Nanobody variants against a HIRAN domain-containing protein

The target is a HIRAN domain-containing protein from Cytophagales: MPKTSDSLILLECLVAGTTHRPGLREFEPQLKAGQRLALQREADSAYDDWAVKVLTEGAEPFWLGYLPEGHNETVARMLDAGFPLTGRLTHKAWEDEWLHLEIEVLMPR

The starting nanobody is: DVQLVESGGGLVQPGGSLRLSCAASGRWFSDFIMGWFRQAPGKEREFIGAISSSGGRVYYALSEYGRFTISRDNSKNTLYLQMNSLRPEDTAVYYCAADLGGGDLANGPYGYWGQGTLVTVSS

Modelled complex:
């Protein structure tokens, strides 16, 4: 019997800022569609009060980028309130020099 | 995958105004930083400015006067450039572009480009 998901999808978005991550082209083959991603609140951003970083999980997380500024406030507020939100990589593709990453933001039920 | 189409260009007299639009296709418009560029004949492409994905922050590279205003309407998947007090040196093909770069509006690279719309400022 296939396992049903215990997570609610709160948001589908792209990862912003991938062009600014040193070493991402070399790291990208390690990314797999379906893998979980960590969401990390960056409350001290000078440019975005609601900044949320997107990283791989594990002992040496790789910083992939941010949730887009237009979609991040509610997620940031939920993270600040202690909700255990995570991400999931749903699609990846190179578009010239850009790594196009589609993700879901998940809340466990 | 984003397709961008500019419109609103045309012939205008010096001192006139134009509003350019950039219509985007696809589901990801509200995730992009959007920018405007222009290229006069025989010149290099010039960065005009950029607007954050929410529209809450705007950066202008052209420093000499506040004649241009960048805005967006995410409910309509549309980016705008309002140009006032136009001068003959503003004659150029105007391009919109989309960028997934986070945080810094001044830095590209812009990966998606429109075909351009011609603005001619002449008596």
């Amino acid at each position: 019997m296939p396992k049903t998901s215990d997570s609610l999808i709160l948001l589908e978005c792209l990862v912003a800022g991938t062009t600014h991550r040193p070493g991402l082209r070399e790291f990208e083959p390690q990314l797999k569609a379906g893998q979980r991603l960590a969401l990390q609140r960056e409350a001290d951003s000078a440019y975005d009060d609601w900044a949320v970083k997107v990283l791989t999980e594990g002992a040496e997380p790789f910083w992939l980028g941010y949730l887009p500024e237009g979609h991040n406030e509610t997620v940031a507020r939920m993270l600040d309130a202690g909700f255990p939100l995570t991400g999931r990589l749903t699609h990846k593709a190179w578009e010239d020099e850009w790594l196009h990453l589609e993700i879901e933001v998940l809340m466990p039920r | 995958d984003v397709q961008l189409v500019e419109s609103g260009g045309g012939l205008v007299q010096p001192g006139g105004s134009l509003r350019l639009s950039c219509a985007a296709s696809g589901r990801w418009f509200s995730d992009f930083i959007m920018g405007w560029f222009r290229q006069a004949p025989g010149k290099e492409r010039e960065f005009i400015g950029a607007i954050s994905s929410s529209g809450g922050r705007v950066y202008y590279a052209l420093s000499e006067y506040g004649r241009f205003t960048i805005s967006r309407d995410n409910s309509k998947n549309t980016l705008y450039l309002q140009m006032n007090s136009l001068r003959p040196e503003d004659t150029a093909v105007y391009y919109c572009a989309a960028d997934l770069g986070g945080g810094d509006l001044a830095n590209g690279p812009y990966g998606y480009w429109g075909q351009g719309t011609l603005v001619t400022v002449s008596s």

All structures here are computed, so every effect on binding is a prediction, not a measurement.

The first candidate changes binder glycine 103 to leucine in CDR3 (numbering sequentially along each chain), and predicted binding is improved. The starting nanobody cannot be placed reliably on the target, whereas Leu103 now rests against target Tyr47, Asp48 and Tyr66, whose two rings plausibly suit a nonpolar side chain. This becomes the template, the running best on which candidates are built and judged.

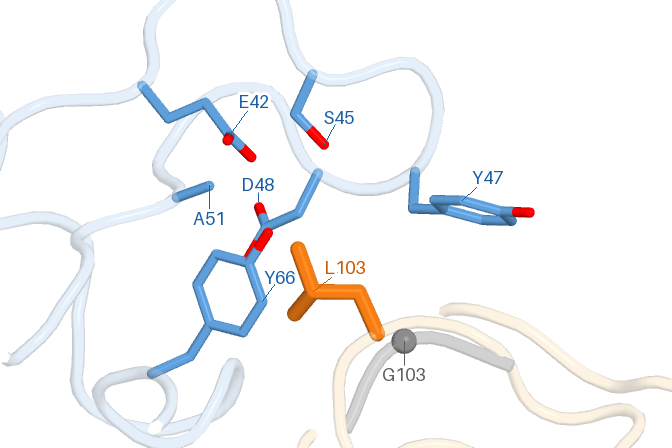
Glycine 103 to leucine, with the old residue gray, the new orange, and target residues, including Tyr47, Asp48 and Tyr66, blue. Each close-up shows one of several predicted models, with close polar atoms joined by dashes; the text follows the consensus of the predictions, so the two can differ.

Changing phenylalanine 32 to tyrosine, leucine 103 to glycine and glycine 111 to phenylalanine leaves predicted binding about unchanged. Either ring at position 32 meets target Leu14. The leucine's contacts vanish, but binder Phe111 lies against target Thr19, Glu97 and Trp98, which may compensate. The template stays.

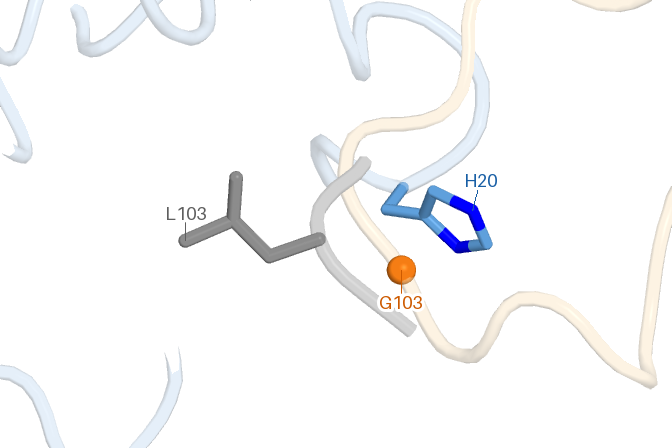
Leucine 103 to glycine near target His20, with the old binder laid onto the new pose.

Leucine 100 to glycine with tyrosine 112 to proline gives a large predicted loss. In the template, both side chains touch target Trp98; Leu100 also contacts target Leu14, and Tyr112 hydrogen-bonds to target Glu95. The candidate has no dependable pose, perhaps because it removes these contacts and alters CDR3's backbone preferences.

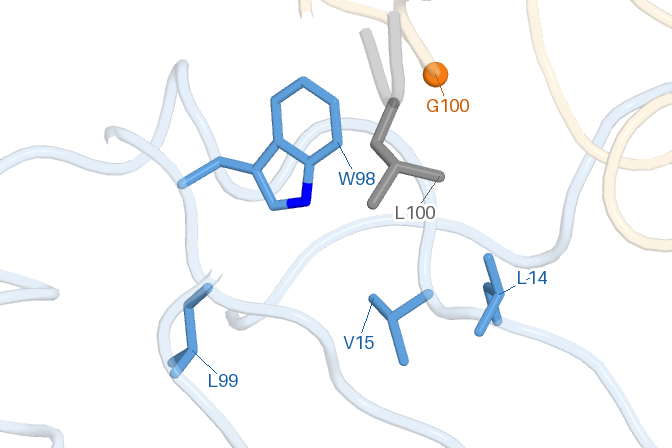
Leucine 100 to glycine, overlaid on the template's pose near target Leu14 and Trp98.

With glycine 101 to glutamine, aspartate 104 to methionine and glycine 111 to aspartate, the candidate ranks lower. Binder Gln101 hydrogen-bonds to target Thr19 and His20, Met104 keeps the contact with target Tyr47, and Asp111 meets target Trp98. However, the backbone hydrogen bonds from binder positions 101 and 108 to target Gly17 and His20 disappear, possibly outweighing the additions.

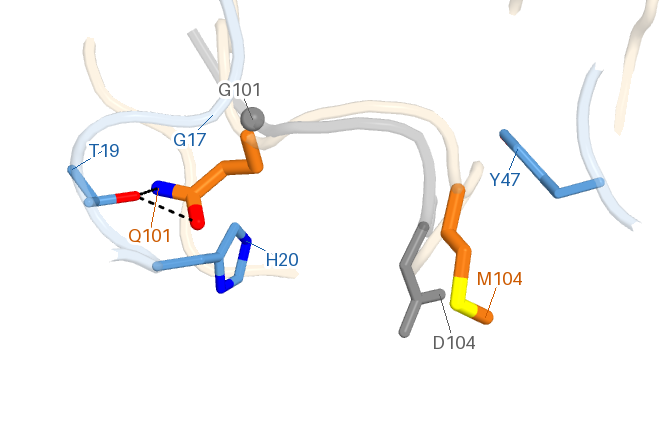
Glycine 101 to glutamine and aspartate 104 to methionine, with target Gly17, Thr19, His20 and Tyr47.

Tryptophan 28 to leucine plus glycine 55 to leucine is expected to hurt greatly. Binder Trp28, in CDR1, covers target Cys13, Leu14 and Glu102, while Gly55, in CDR2, has no lasting contact. Losing the broad ring could explain why no reliable pose remains, though the glycine may matter for loop shape.

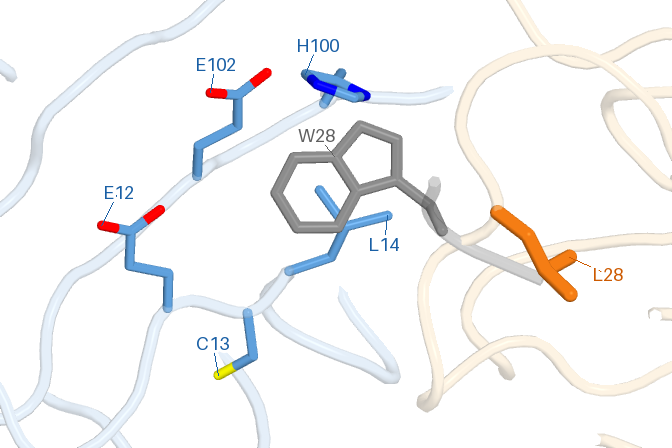
Tryptophan 28 to leucine, overlaid on the template's pose near target Cys13, Leu14 and Glu102.

Changing glycine 55 to lysine and glycine 108 to asparagine sharply reduces predicted binding and leaves the placement uncertain. Only binder Gly108 had a steady contact, a backbone hydrogen bond to target His20. Glycine permits backbone angles that other residues resist, so either change might distort its loop.

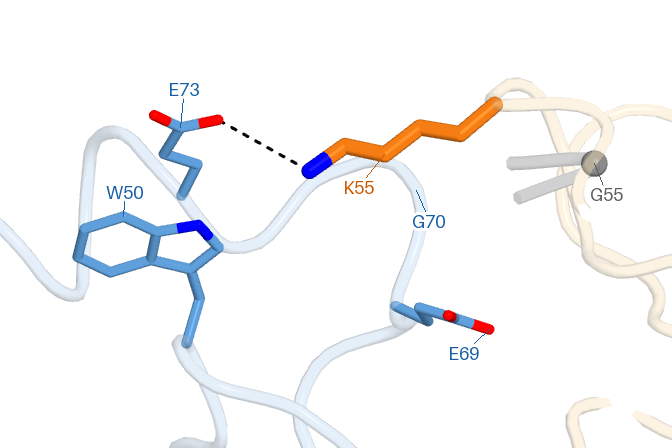
Glycine 55 to lysine, with target Trp50, Glu69, Gly70 and Glu73.

Serine 30 to alanine, phenylalanine 32 to methionine and aspartate 99 to asparagine together rank about level with the template, which is retained. Binder position 30 loses its hydrogen bond to target His71, position 32 leaves target Leu14, and position 99 has no steady contact either way. The lost interactions appear dispensable here.

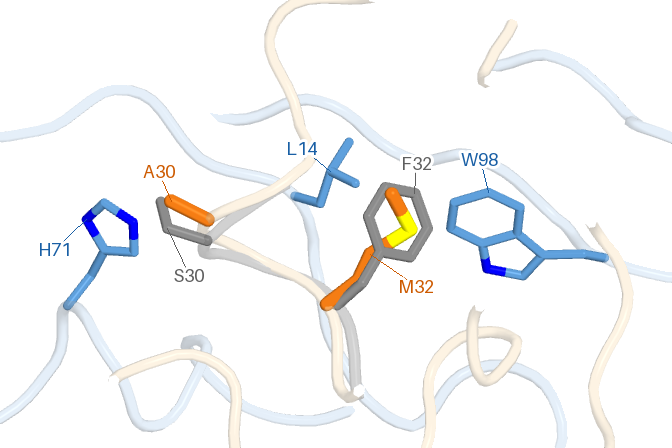
Serine 30 to alanine and phenylalanine 32 to methionine, with target Leu14, His71 and Trp98.

Glycine 102 to isoleucine, alone, brings a predicted loss. Binder Gly102 only grazes target Gly17, His20 and Tyr66. A branched side chain may be awkward in this template's loop, but without a trustworthy pose the contacts cannot settle the cause.

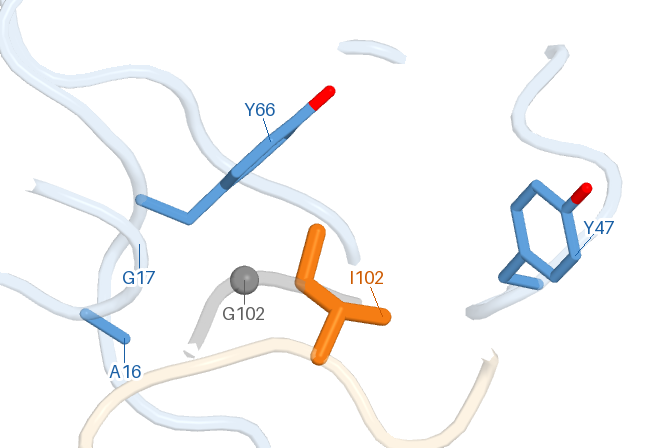
Glycine 102 to isoleucine, with target Ala16, Gly17, Tyr47 and Tyr66.

Glycine 111 to isoleucine, alone, brings a predicted gain. Where glycine hardly reached target Trp98, isoleucine packs against it, a natural pairing of a nonpolar side chain with an aromatic one. Binder Leu100 also gains contact with target Ala16. Ile111 joins Leu103 in the template.

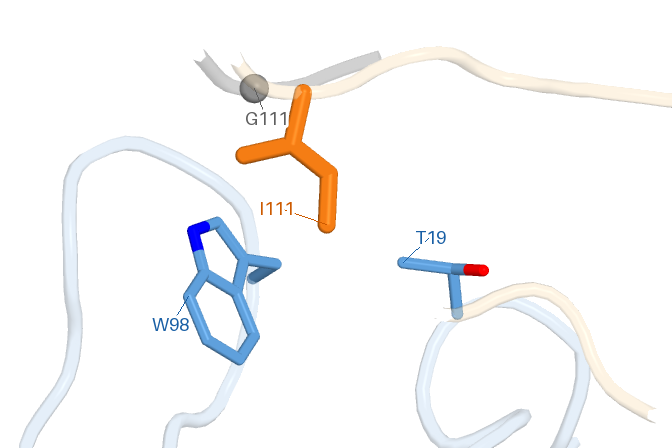
Glycine 111 to isoleucine beside target Thr19 and Trp98.

With phenylalanine 32 to threonine and glycine 101 to arginine, the modelled interface deteriorates severely, leaving no convincing pose. Binder Phe32 had touched target Leu14, and Gly101 lay close to target Gly17, Thr19 and His20. Since position 32 tolerated other changes, crowding by arginine is a reasonable but unproven explanation.

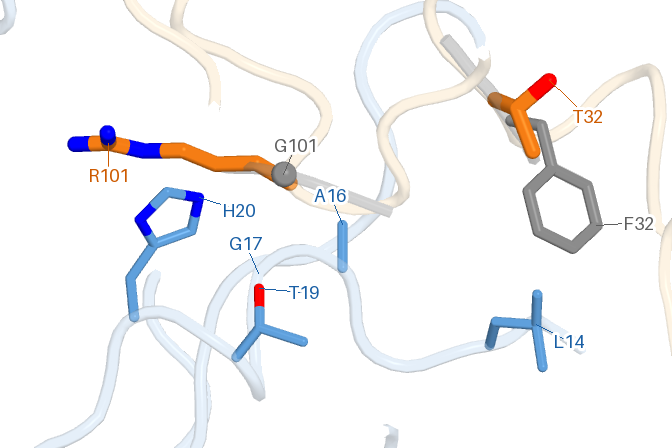
Glycine 101 to arginine and phenylalanine 32 to threonine, with target Leu14, Gly17, Thr19 and His20.

Combining serine 53 to glycine, arginine 57 to lysine and glycine 102 to isoleucine is expected to help. In CDR2, Gly53 replaces serine's hydrogen bonds to target Glu69 and Gly70 with a backbone bond to Glu69, while Lys57 preserves the bond to target Tyr47's backbone. Binder Ile102 now sits against target His20 and Tyr66. The same isoleucine ranked lower earlier, so its effect seems to depend on context, whether the CDR2 changes or Ile111. All three changes enter the template.

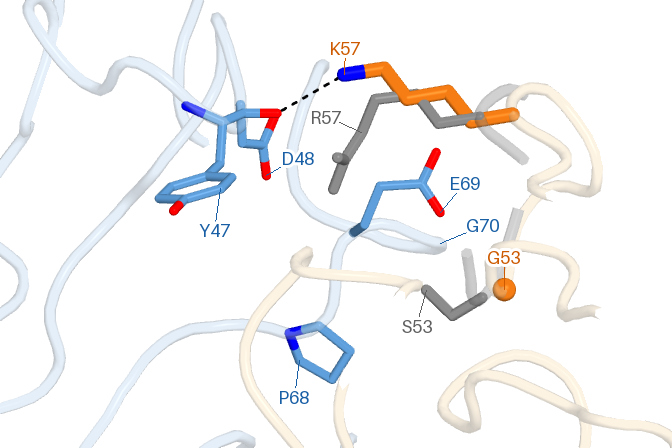
Serine 53 to glycine and arginine 57 to lysine, with target Tyr47, Glu69 and Gly70.

Tryptophan 28 to histidine ranks far lower. Binder Trp28 spans target Glu12, Cys13, Leu14 and Glu102, and with histidine the nanobody has no reliable placement. This single change isolates the tryptophan's importance: a smaller, more polar ring probably cannot cover the same surface.

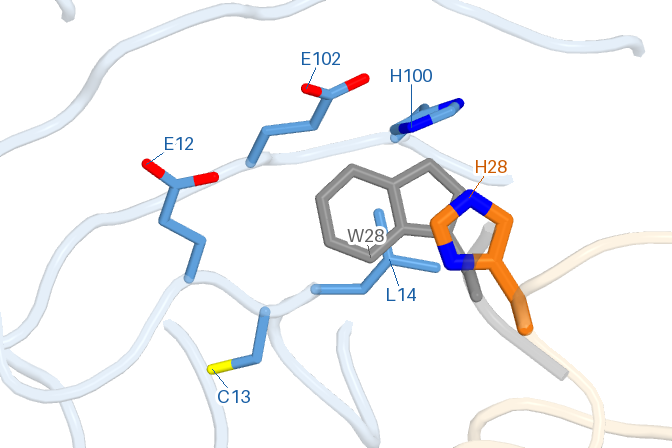
Tryptophan 28 to histidine, with target Glu12, Cys13, Leu14 and Glu102.

Tryptophan 28 to arginine, aspartate 31 to leucine and leucine 100 to lysine produce a large predicted loss, again without a credible pose. Besides removing the tryptophan, they eliminate binder Asp31's hydrogen bonds to target His71 and the Leu14 backbone. They also put a charge where binder Leu100 met target Leu14, Val15, Ala16 and Trp98, a nonpolar patch. Any of these could contribute.

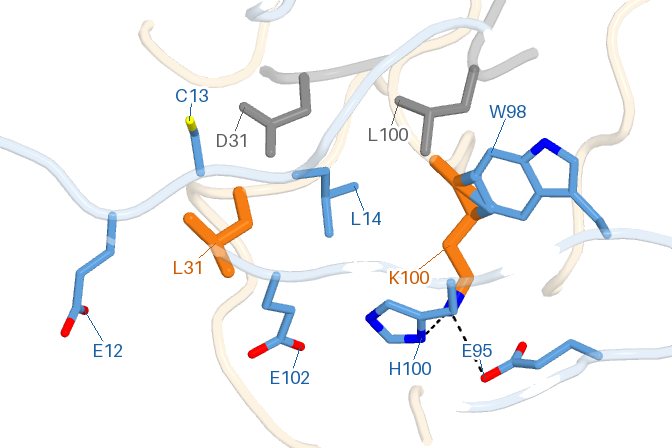
Leucine 100 to lysine and aspartate 31 to leucine, with target residues including Cys13, Leu14 and Trp98.

After changing phenylalanine 32 to methionine and serine 54 to histidine, predicted binding is greatly reduced. Binder Met32 leaves target Leu14. His54 still hydrogen-bonds to target Glu69, but the backbone bonds to that residue from binder positions 53 and 54 are gone. Methionine was tolerated in an earlier combination, which casts suspicion on histidine's bulk.

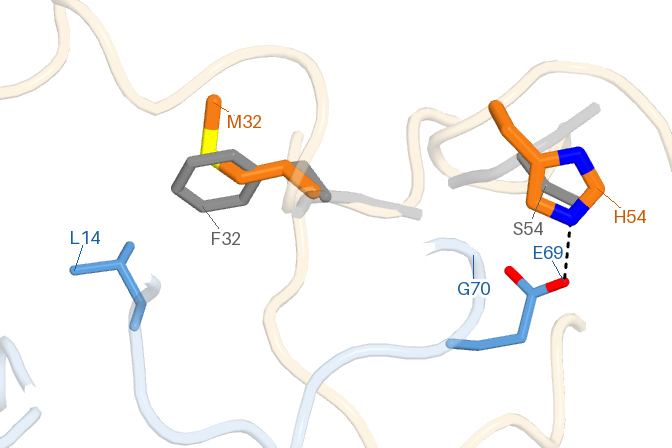
Serine 54 to histidine and phenylalanine 32 to methionine, with target Leu14, Glu69 and Gly70.

Serine 54 to arginine by itself is expected to hurt. Although its charge might seem suited to target Glu69, arginine gives up serine's hydrogen bonds there and engages target Gly70 instead. Binder Lys57 also loses its bond to target Tyr47. Both replacements at position 54 suggest that a small polar residue fits better.

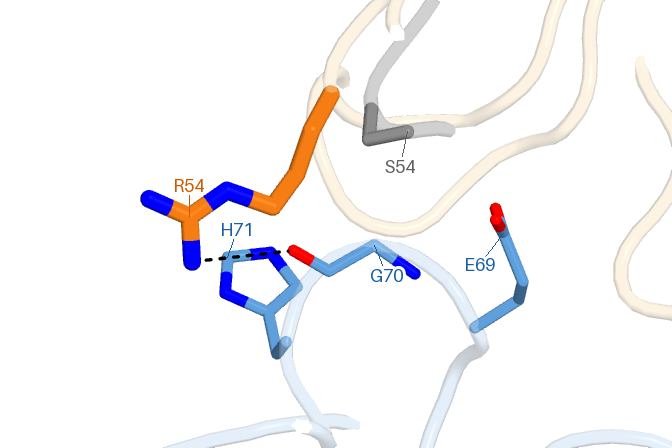
Serine 54 to arginine, with target Glu69, Gly70 and His71.

With isoleucine 102 to tyrosine and proline 109 to glutamate, the modelled interface improves. Where isoleucine met target His20 and Tyr66, tyrosine nestles among target Ala16, Asp48, Ala51, Tyr66 and Glu69 and hydrogen-bonds to Asp48 and Asn72. Binder Glu109 only brushes target Thr19 and His20, whereas proline packed against Thr19. The tyrosine's ring and hydroxyl plausibly suit this partly polar site, though neither change is tested alone. Both are kept.

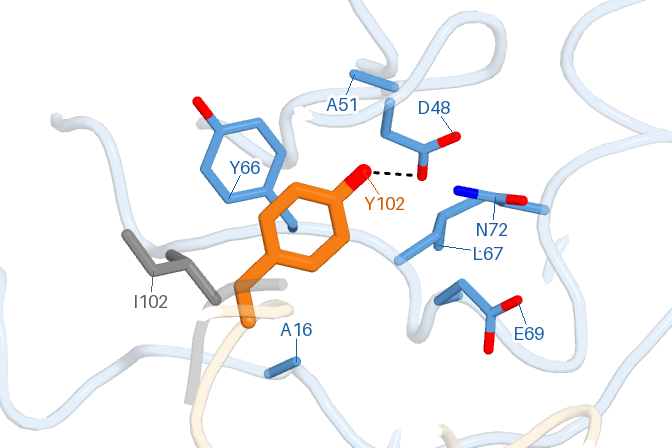
Isoleucine 102 to tyrosine, with target residues including Asp48, Tyr66, Glu69 and Asn72.

This candidate is the best overall and ranks far above the start, with moderate confidence in its predicted interface. It carries Gly53, Lys57, Tyr102, Leu103, Glu109 and Ile111: DVQLVESGGGLVQPGGSLRLSCAASGRWFSDFIMGWFRQAPGKEREFIGAISGSGGKVYYALSEYGRFTISRDNSKNTLYLQMNSLRPEDTAVYYCAADLGYLDLANGEYIYWGQGTLVTVSS

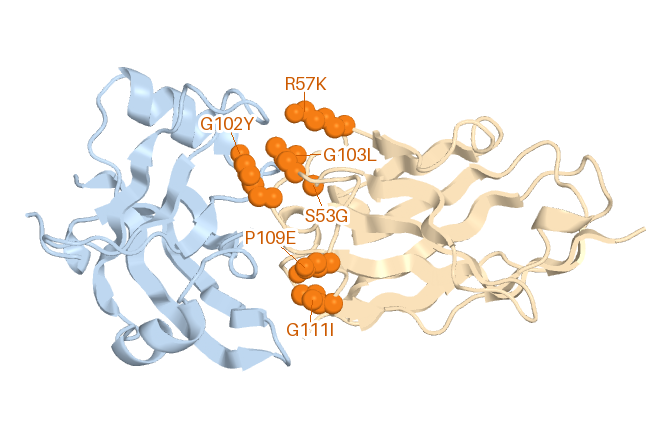
The final complex, with the target pale blue, the binder pale orange and side chains that differ from the start as orange spheres.

Against this target, the predictions favor a CDR3 with nonpolar side chains at 100, against target Leu14 and Ala16; at 103, by target Asp48 and Glu69; and at 111, on target Trp98. In the final context they favor tyrosine at 102, reaching target Asp48 and Asn72, while binder Tyr112 retains its bond to target Glu95. In CDR1 they favor tryptophan at 28 over target Cys13 and Leu14, with binder Asp31 supplying hydrogen bonds nearby. In CDR2 they favor small residues at 53 and 54 that bond to target Glu69. They disfavor shrinking binder Trp28 or enlarging Ser54 and, on the evidence of combined changes only, replacing binder Leu100 or the glycines at 55, 101 and 108.